# Edits to a minibinder against WD repeat-containing protein 26

The target was WD repeat-containing protein 26.

Target sequence: IQEDHPIMTFSVSKDDRLALINVATQGVHLWDLHERALVRKYQGITQGLYTIHSCFGGPNEDFVASGSEDHKVYVWHRKQEQPVAVLAGHTRAVSCVSWNPRVPSMLASASDDGTVRIWGPAPALPDGDPHARCPRAQT

Starting binder: MYTEEEIKRLAEENPKAFIKALVSKNSSDAAIAVFYLYEMSEELLERLRKAAEEVPDKKDRENALRLVKLARELLRS

All structures and binding changes described here were computed predictions, not experimental observations.

1. The edit p.Leu74Val rendered the binder more potent in predicted binding. In binder helix 5, leucine had rested against target His77, Lys79 and Gln80; the shorter valine kept His77 and Gln80 but no longer reached Lys79. The contacts did not explain why that should help. This mutant became the incumbent, the design on which further edits were made.

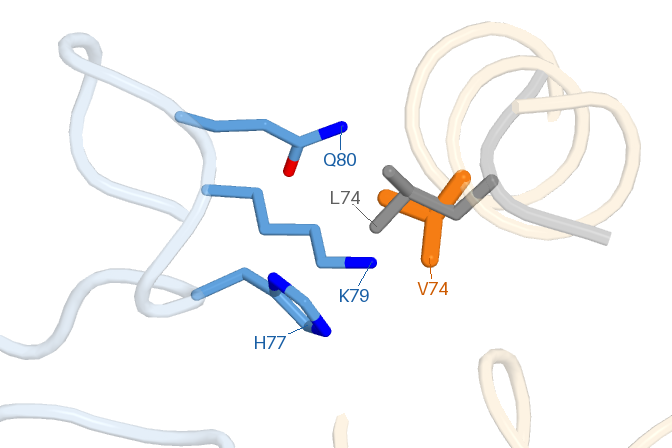
The p.Leu74Val site, with the old side chain in gray, the new one in orange, and target His77, Lys79 and Gln80 in blue. These views use one predicted model apiece and draw its polar contacts as dashes; the text counts only contacts that most of the models share.

2. Under p.Ser28Glu, the modelled interaction was disfavoured. Serine in binder helix 3 had hydrogen-bonded to the backbone of target Gly120. Glutamate instead formed a salt bridge with target Arg117 and leaned on Trp119, while binder Ser27 lost target Trp119 and binder Phe35 lost target Val75. The charge pair apparently could not repay the lost bond and disturbed packing, and serine stayed.

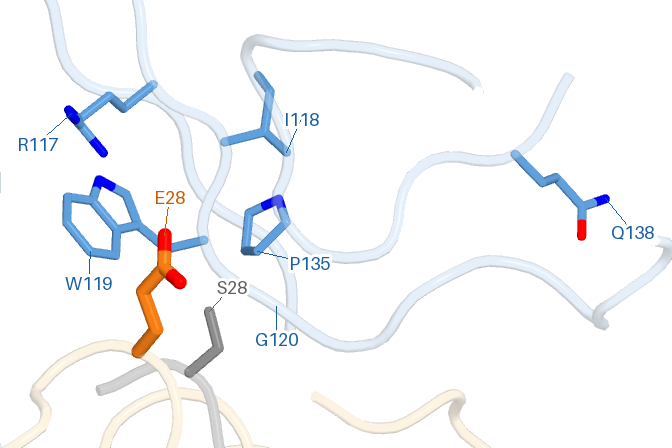
The p.Ser28Glu site, with target Arg117, Trp119 and Gly120.

3. With p.Asp29Glu built in, the binder was predicted to be an essentially unchanged partner. Neither acid made a lasting contact with the target, so the extra methylene presumably had little to act on. The incumbent stood.

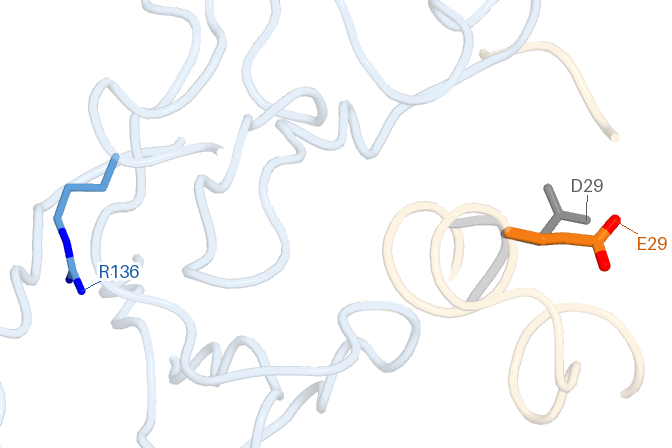
The p.Asp29Glu edit, shown with target Arg136.

4. Relative to the incumbent, p.Leu70Arg made the computed interaction weaker. Arginine kept the backbone hydrogen bond to target Gln80, shifted its packing from Gln80 to Gln82, and bonded to the backbone of Gln82 and Pro83. Nearby, however, binder Leu67 came away from target Val84. That hydrophobic contact may have been worth more than the new polar ones, which must compete with water. The edit was dropped.

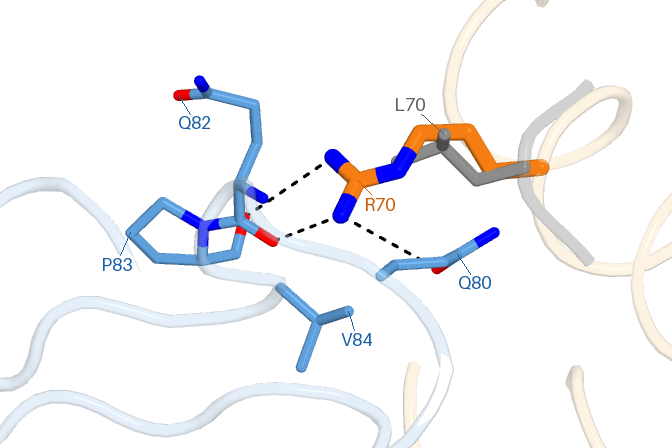
The p.Leu70Arg site, with target Gln80, Gln82, Pro83 and Val84.

5. Predicted binding under p.Ala31Leu was greatly improved. Alanine in binder helix 3 had only grazed target Leu87, whereas leucine reached Val75, Leu87 and Trp119 on the target's strands, probably filling an underused hydrophobic patch. Binder Phe35 also exchanged target Val75 for Pro59, and binder Glu4 gained a hydrogen bond to target Ser105. This mutant became the incumbent.

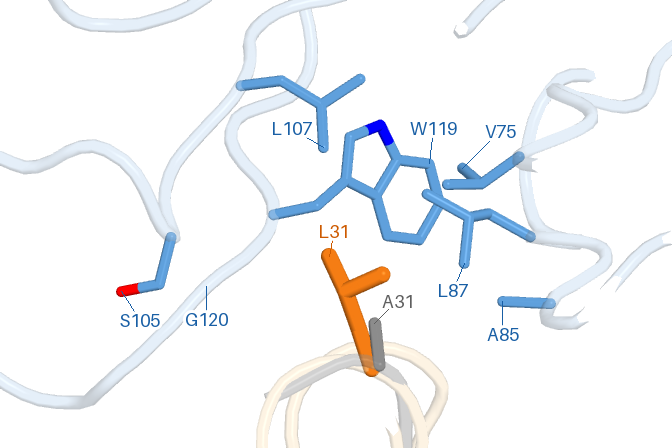
The p.Ala31Leu edit among target Val75, Leu87, Leu107 and Trp119.

6. The prediction placed p.Phe35Trp far below the incumbent. A helical turn beyond binder Leu31, phenylalanine had nestled among target Pro59, Phe63, Trp99 and Ser105. Tryptophan kept Pro59 and Phe63 but traded Trp99 and Ser105 for Gly58 and Pro104, suggesting that the indole was too bulky to sit in the same place. It was not kept.

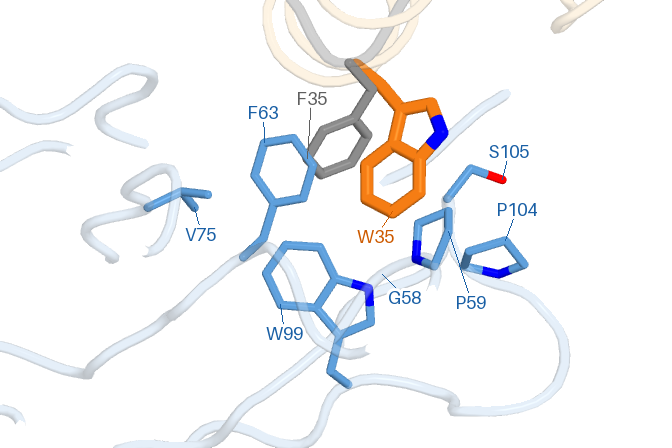
The p.Phe35Trp site, with target Gly58, Pro59, Phe63, Trp99 and Pro104.

7. The edit p.Leu70Met left the binder's predicted potency about the same. Methionine, also nonpolar, reproduced leucine's backbone hydrogen bond to target Gln80 and its packing against Gln80 and Gln82. Binder Tyr38 gained packing against target Gln80, while binder Ser27 lost its hydrogen bond to the backbone of target Ala88. The incumbent was retained.

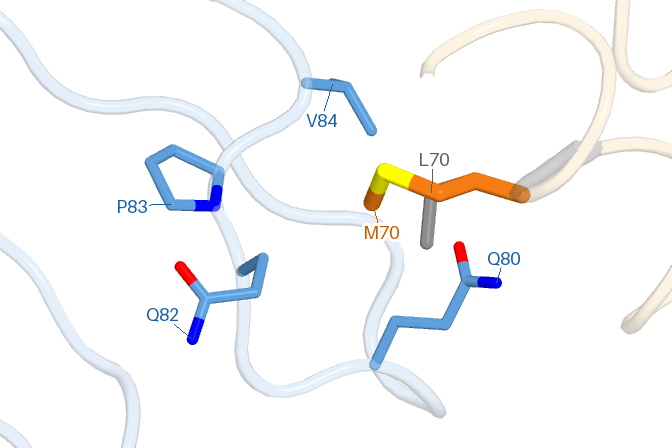
The p.Leu70Met edit beside target Gln80 and Gln82.

8. Under p.Phe35Gln, the computed interaction was disfavoured. Glutamine still touched target Phe63 and bonded to the backbone of Pro104, but gave up Pro59, Trp99 and Ser105. Added packing of binder Leu31 on target Leu107, and of binder Tyr38 on target Gln80, did not compensate. A polar amide seemed ill suited to this largely hydrophobic site, and the edit was dropped.

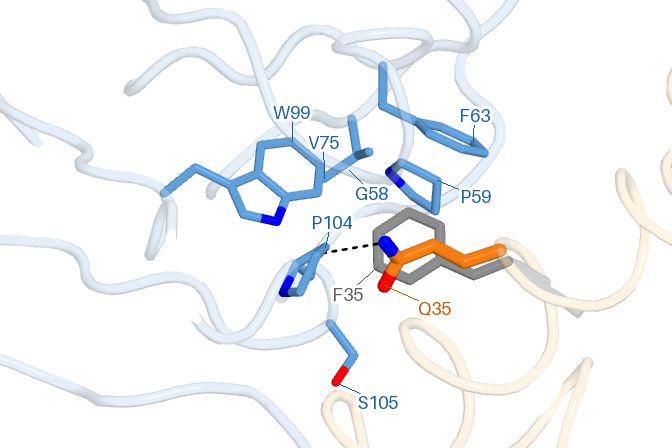
The p.Phe35Gln site, with target Phe63, Trp99 and Pro104.

9. With p.Ser27Thr + p.Ser28Asn + p.Phe35Leu built in, the binder was predicted to be a looser partner. Threonine held target Leu87 and Trp119 but lost the bond to Ala88; asparagine and leucine kept their predecessors' contacts. Binder Leu31 also slipped off target Val75. Those losses may have mattered, but no single edit could be blamed, and the incumbent stood.

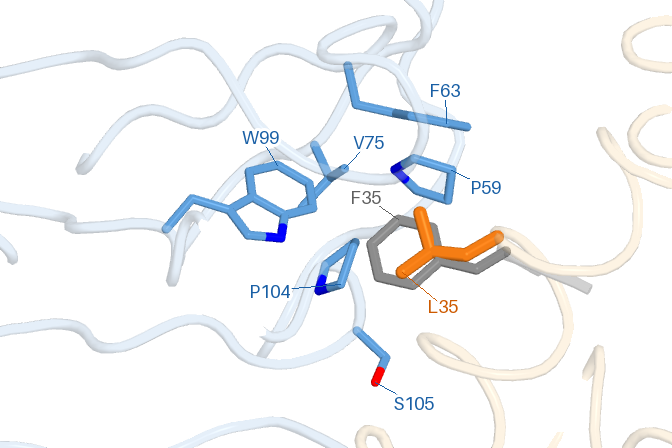
The p.Phe35Leu edit, with target Pro59, Phe63, Val75 and Trp99.

10. Relative to the incumbent, p.Met1Gly + p.Phe35Leu + p.Leu70Met made the modelled interaction stronger. The binder's first residue only brushed target Ala122 either way, and binder Leu35 and Met70 preserved the existing contacts. New packing appeared between binder Tyr38 and target Gln80, and between binder Glu39 and target Pro59. Although p.Leu70Met alone had been neutral, the gain could not be assigned to any one edit. All three were carried forward.

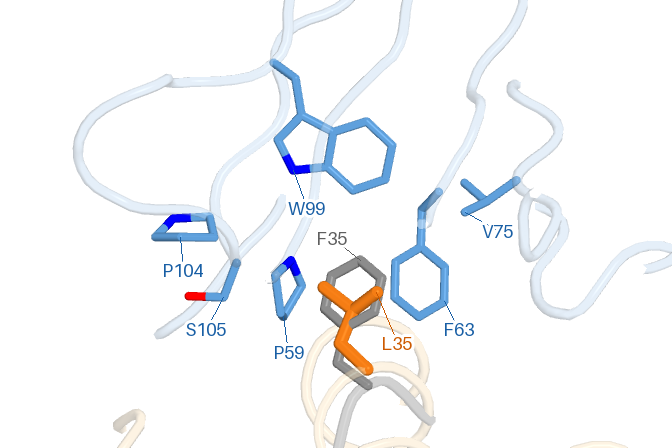
The p.Phe35Leu edit among target Pro59, Phe63, Trp99 and Ser105.

11. Predicted binding under p.Ser27Phe + p.Ile32Val + p.Val34Ala was roughly preserved. Phenylalanine replaced the hydrogen bond to target Ala88 with packing. Though smaller than the residues they replaced, valine still met target Gly120 and Pro121, and alanine still met Val84, which may explain the tolerance. Binder Glu39 lost target Pro59. The incumbent stayed.

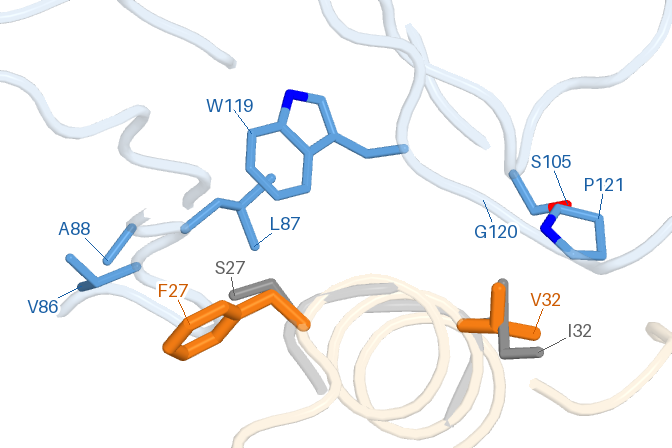
The p.Ser27Phe + p.Ile32Val edits, with target Leu87, Ala88, Trp119, Gly120 and Pro121.

12. The prediction put p.Asn26Tyr + p.Leu31Ala + p.Leu35Gly far below the incumbent. Binder loop position 26 had no stable contact before or after, while alanine and glycine retained only glancing contact with target Leu87 and Phe63, respectively. The binder shifted, its Ser28 losing the bond to target Gly120 and its Glu39 losing target Pro59. Removing both leucines probably hollowed out the hydrophobic centre, and glycine may have loosened the helix, but these effects were not separated. The mutant was discarded.

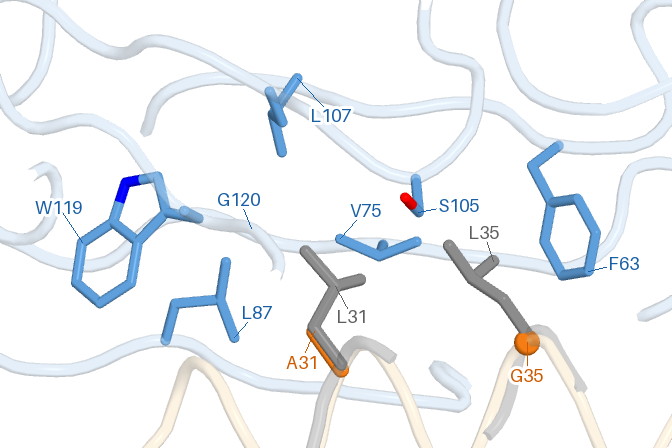
The p.Leu31Ala + p.Leu35Gly edits, with target Phe63, Val75, Leu87 and Trp119.

13. On its own, p.Ser27Phe rendered the binder neither more nor less potent in the prediction. The ring lay against target Leu87, Ala88 and Trp119, but serine's hydrogen bond was gone and binder Leu31 lost target Leu87. Gains and losses may have cancelled, and serine was kept.

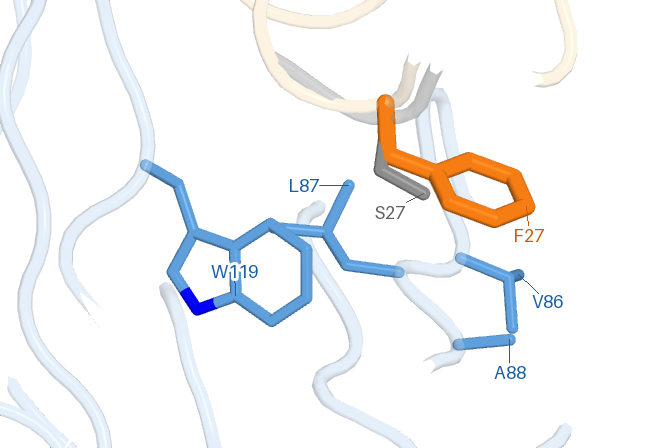
The p.Ser27Phe site, with target Leu87, Ala88 and Trp119.

14. Under p.Glu73Leu, the modelled interaction was essentially unaffected. From binder helix 5, either side chain merely skimmed target Gln80, so a hydrophobic residue probably had little surface to bury. The incumbent remained.

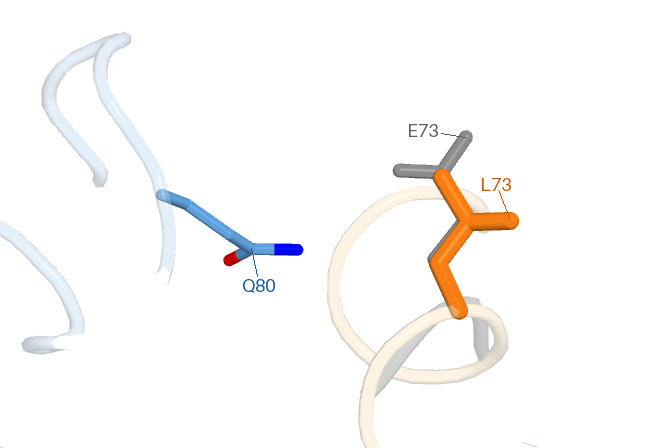
The p.Glu73Leu edit beside target Gln80.

15. With p.Ser27Pro built in, the binder was expected to be about as tight a partner as before. Proline, often tolerated at the start of a helix, kept target Leu87 and Trp119 but could not donate a hydrogen bond to Ala88, suggesting that bond was dispensable. Binder Glu39 also lost target Pro59. The edit was not adopted.

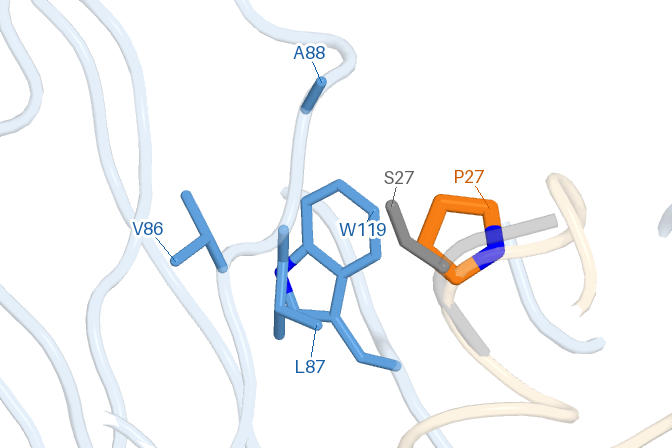
The p.Ser27Pro site, with target Leu87, Ala88 and Trp119.

16. Relative to the incumbent, p.Asn26His made the computed interaction neither stronger nor weaker. Neither side chain engaged the target consistently from this binder loop, and asparagine stayed.

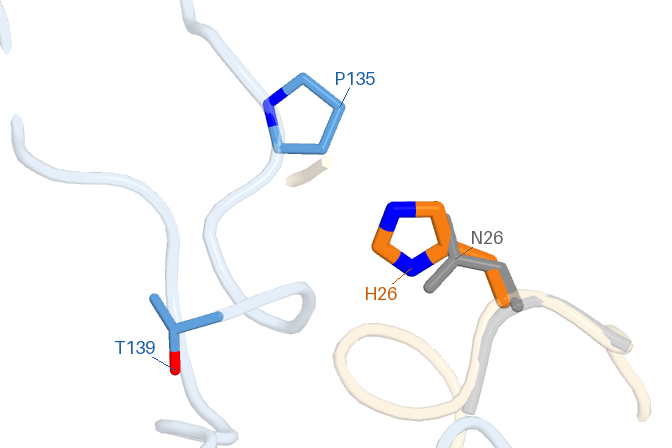
The p.Asn26His edit, shown with target Pro135 and Thr139.

17. Predicted binding under p.Ser28Asn + p.Ile32Val + p.Val34Ala was more or less preserved. Asparagine stopped packing against target Gly120 but, unlike glutamate earlier, kept the hydrogen bond to its backbone. Valine again reached target Gly120 and Pro121, and alanine Val84, while binder Tyr38 lost its packing against target Gln80. The surviving contacts apparently sufficed, but the incumbent was retained.

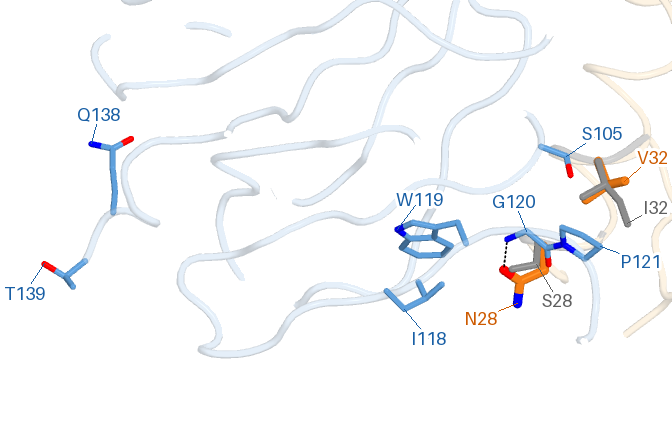
The p.Ser28Asn + p.Ile32Val edits, with target Trp119, Gly120 and Pro121.

18. The prediction placed p.Glu39Arg about level with the incumbent. Both side chains lay against target Pro59, although with arginine present binder Leu35 lost that contact. Indifference to the charge reversal suggested that this helix 3 position touched the proline mainly through its aliphatic stem. Glutamate was kept.

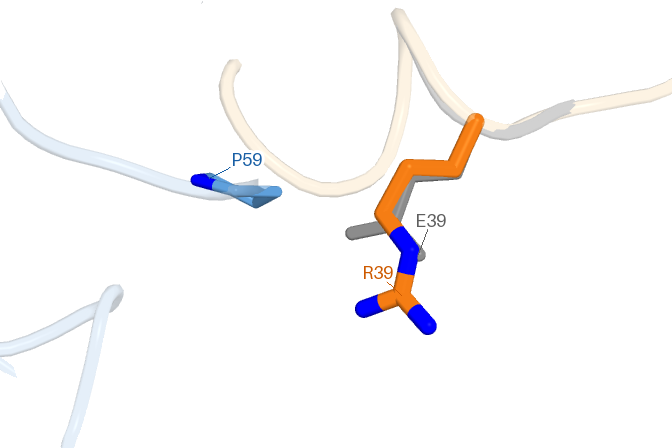
The p.Glu39Arg edit beside target Pro59.

The best design overall was mutant 10, carrying p.Met1Gly + p.Ala31Leu + p.Phe35Leu + p.Leu70Met + p.Leu74Val. It was predicted to bind far better than the start, with a confidently modelled interface.

Final binder: GYTEEEIKRLAEENPKAFIKALVSKNSSDALIAVLYLYEMSEELLERLRKAAEEVPDKKDRENALRLVKMAREVLRS

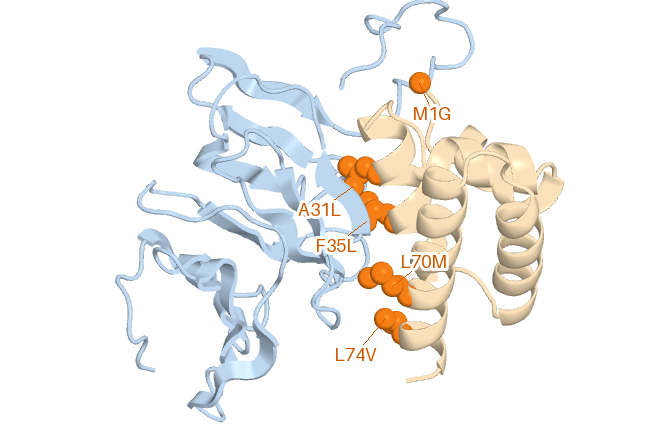
The final complex, with the target in pale blue, the binder in pale orange, and side chains that differ from the start as orange spheres.

The predictions favoured a binder whose helix 3 presented well-sized hydrophobic side chains. Leucine at binder position 31, against target Val75, Leu87 and Trp119, gave the largest gain from a single edit. Binder position 35 suited leucine or phenylalanine against target Pro59, Phe63, Trp99 and Ser105, and binder position 28 suited a small polar residue bonding to the backbone of target Gly120. In binder helix 5, near target Gln80, the predictions preferred leucine or methionine to arginine at 70, and valine to leucine at 74. Binder Tyr38, Arg66 and Leu67 also lined the interface but were never varied.

Binder positions 26, 29, 39 and 73 tolerated the single edits tried, 27 accepted phenylalanine or proline, and 32 and 34 accepted smaller residues within combinations, all without predicted gain. The changes to avoid were tryptophan or glutamine at 35, stripping 31 and 35 together, and long charged residues at 28 or 70, where new polar contacts came with lost packing nearby.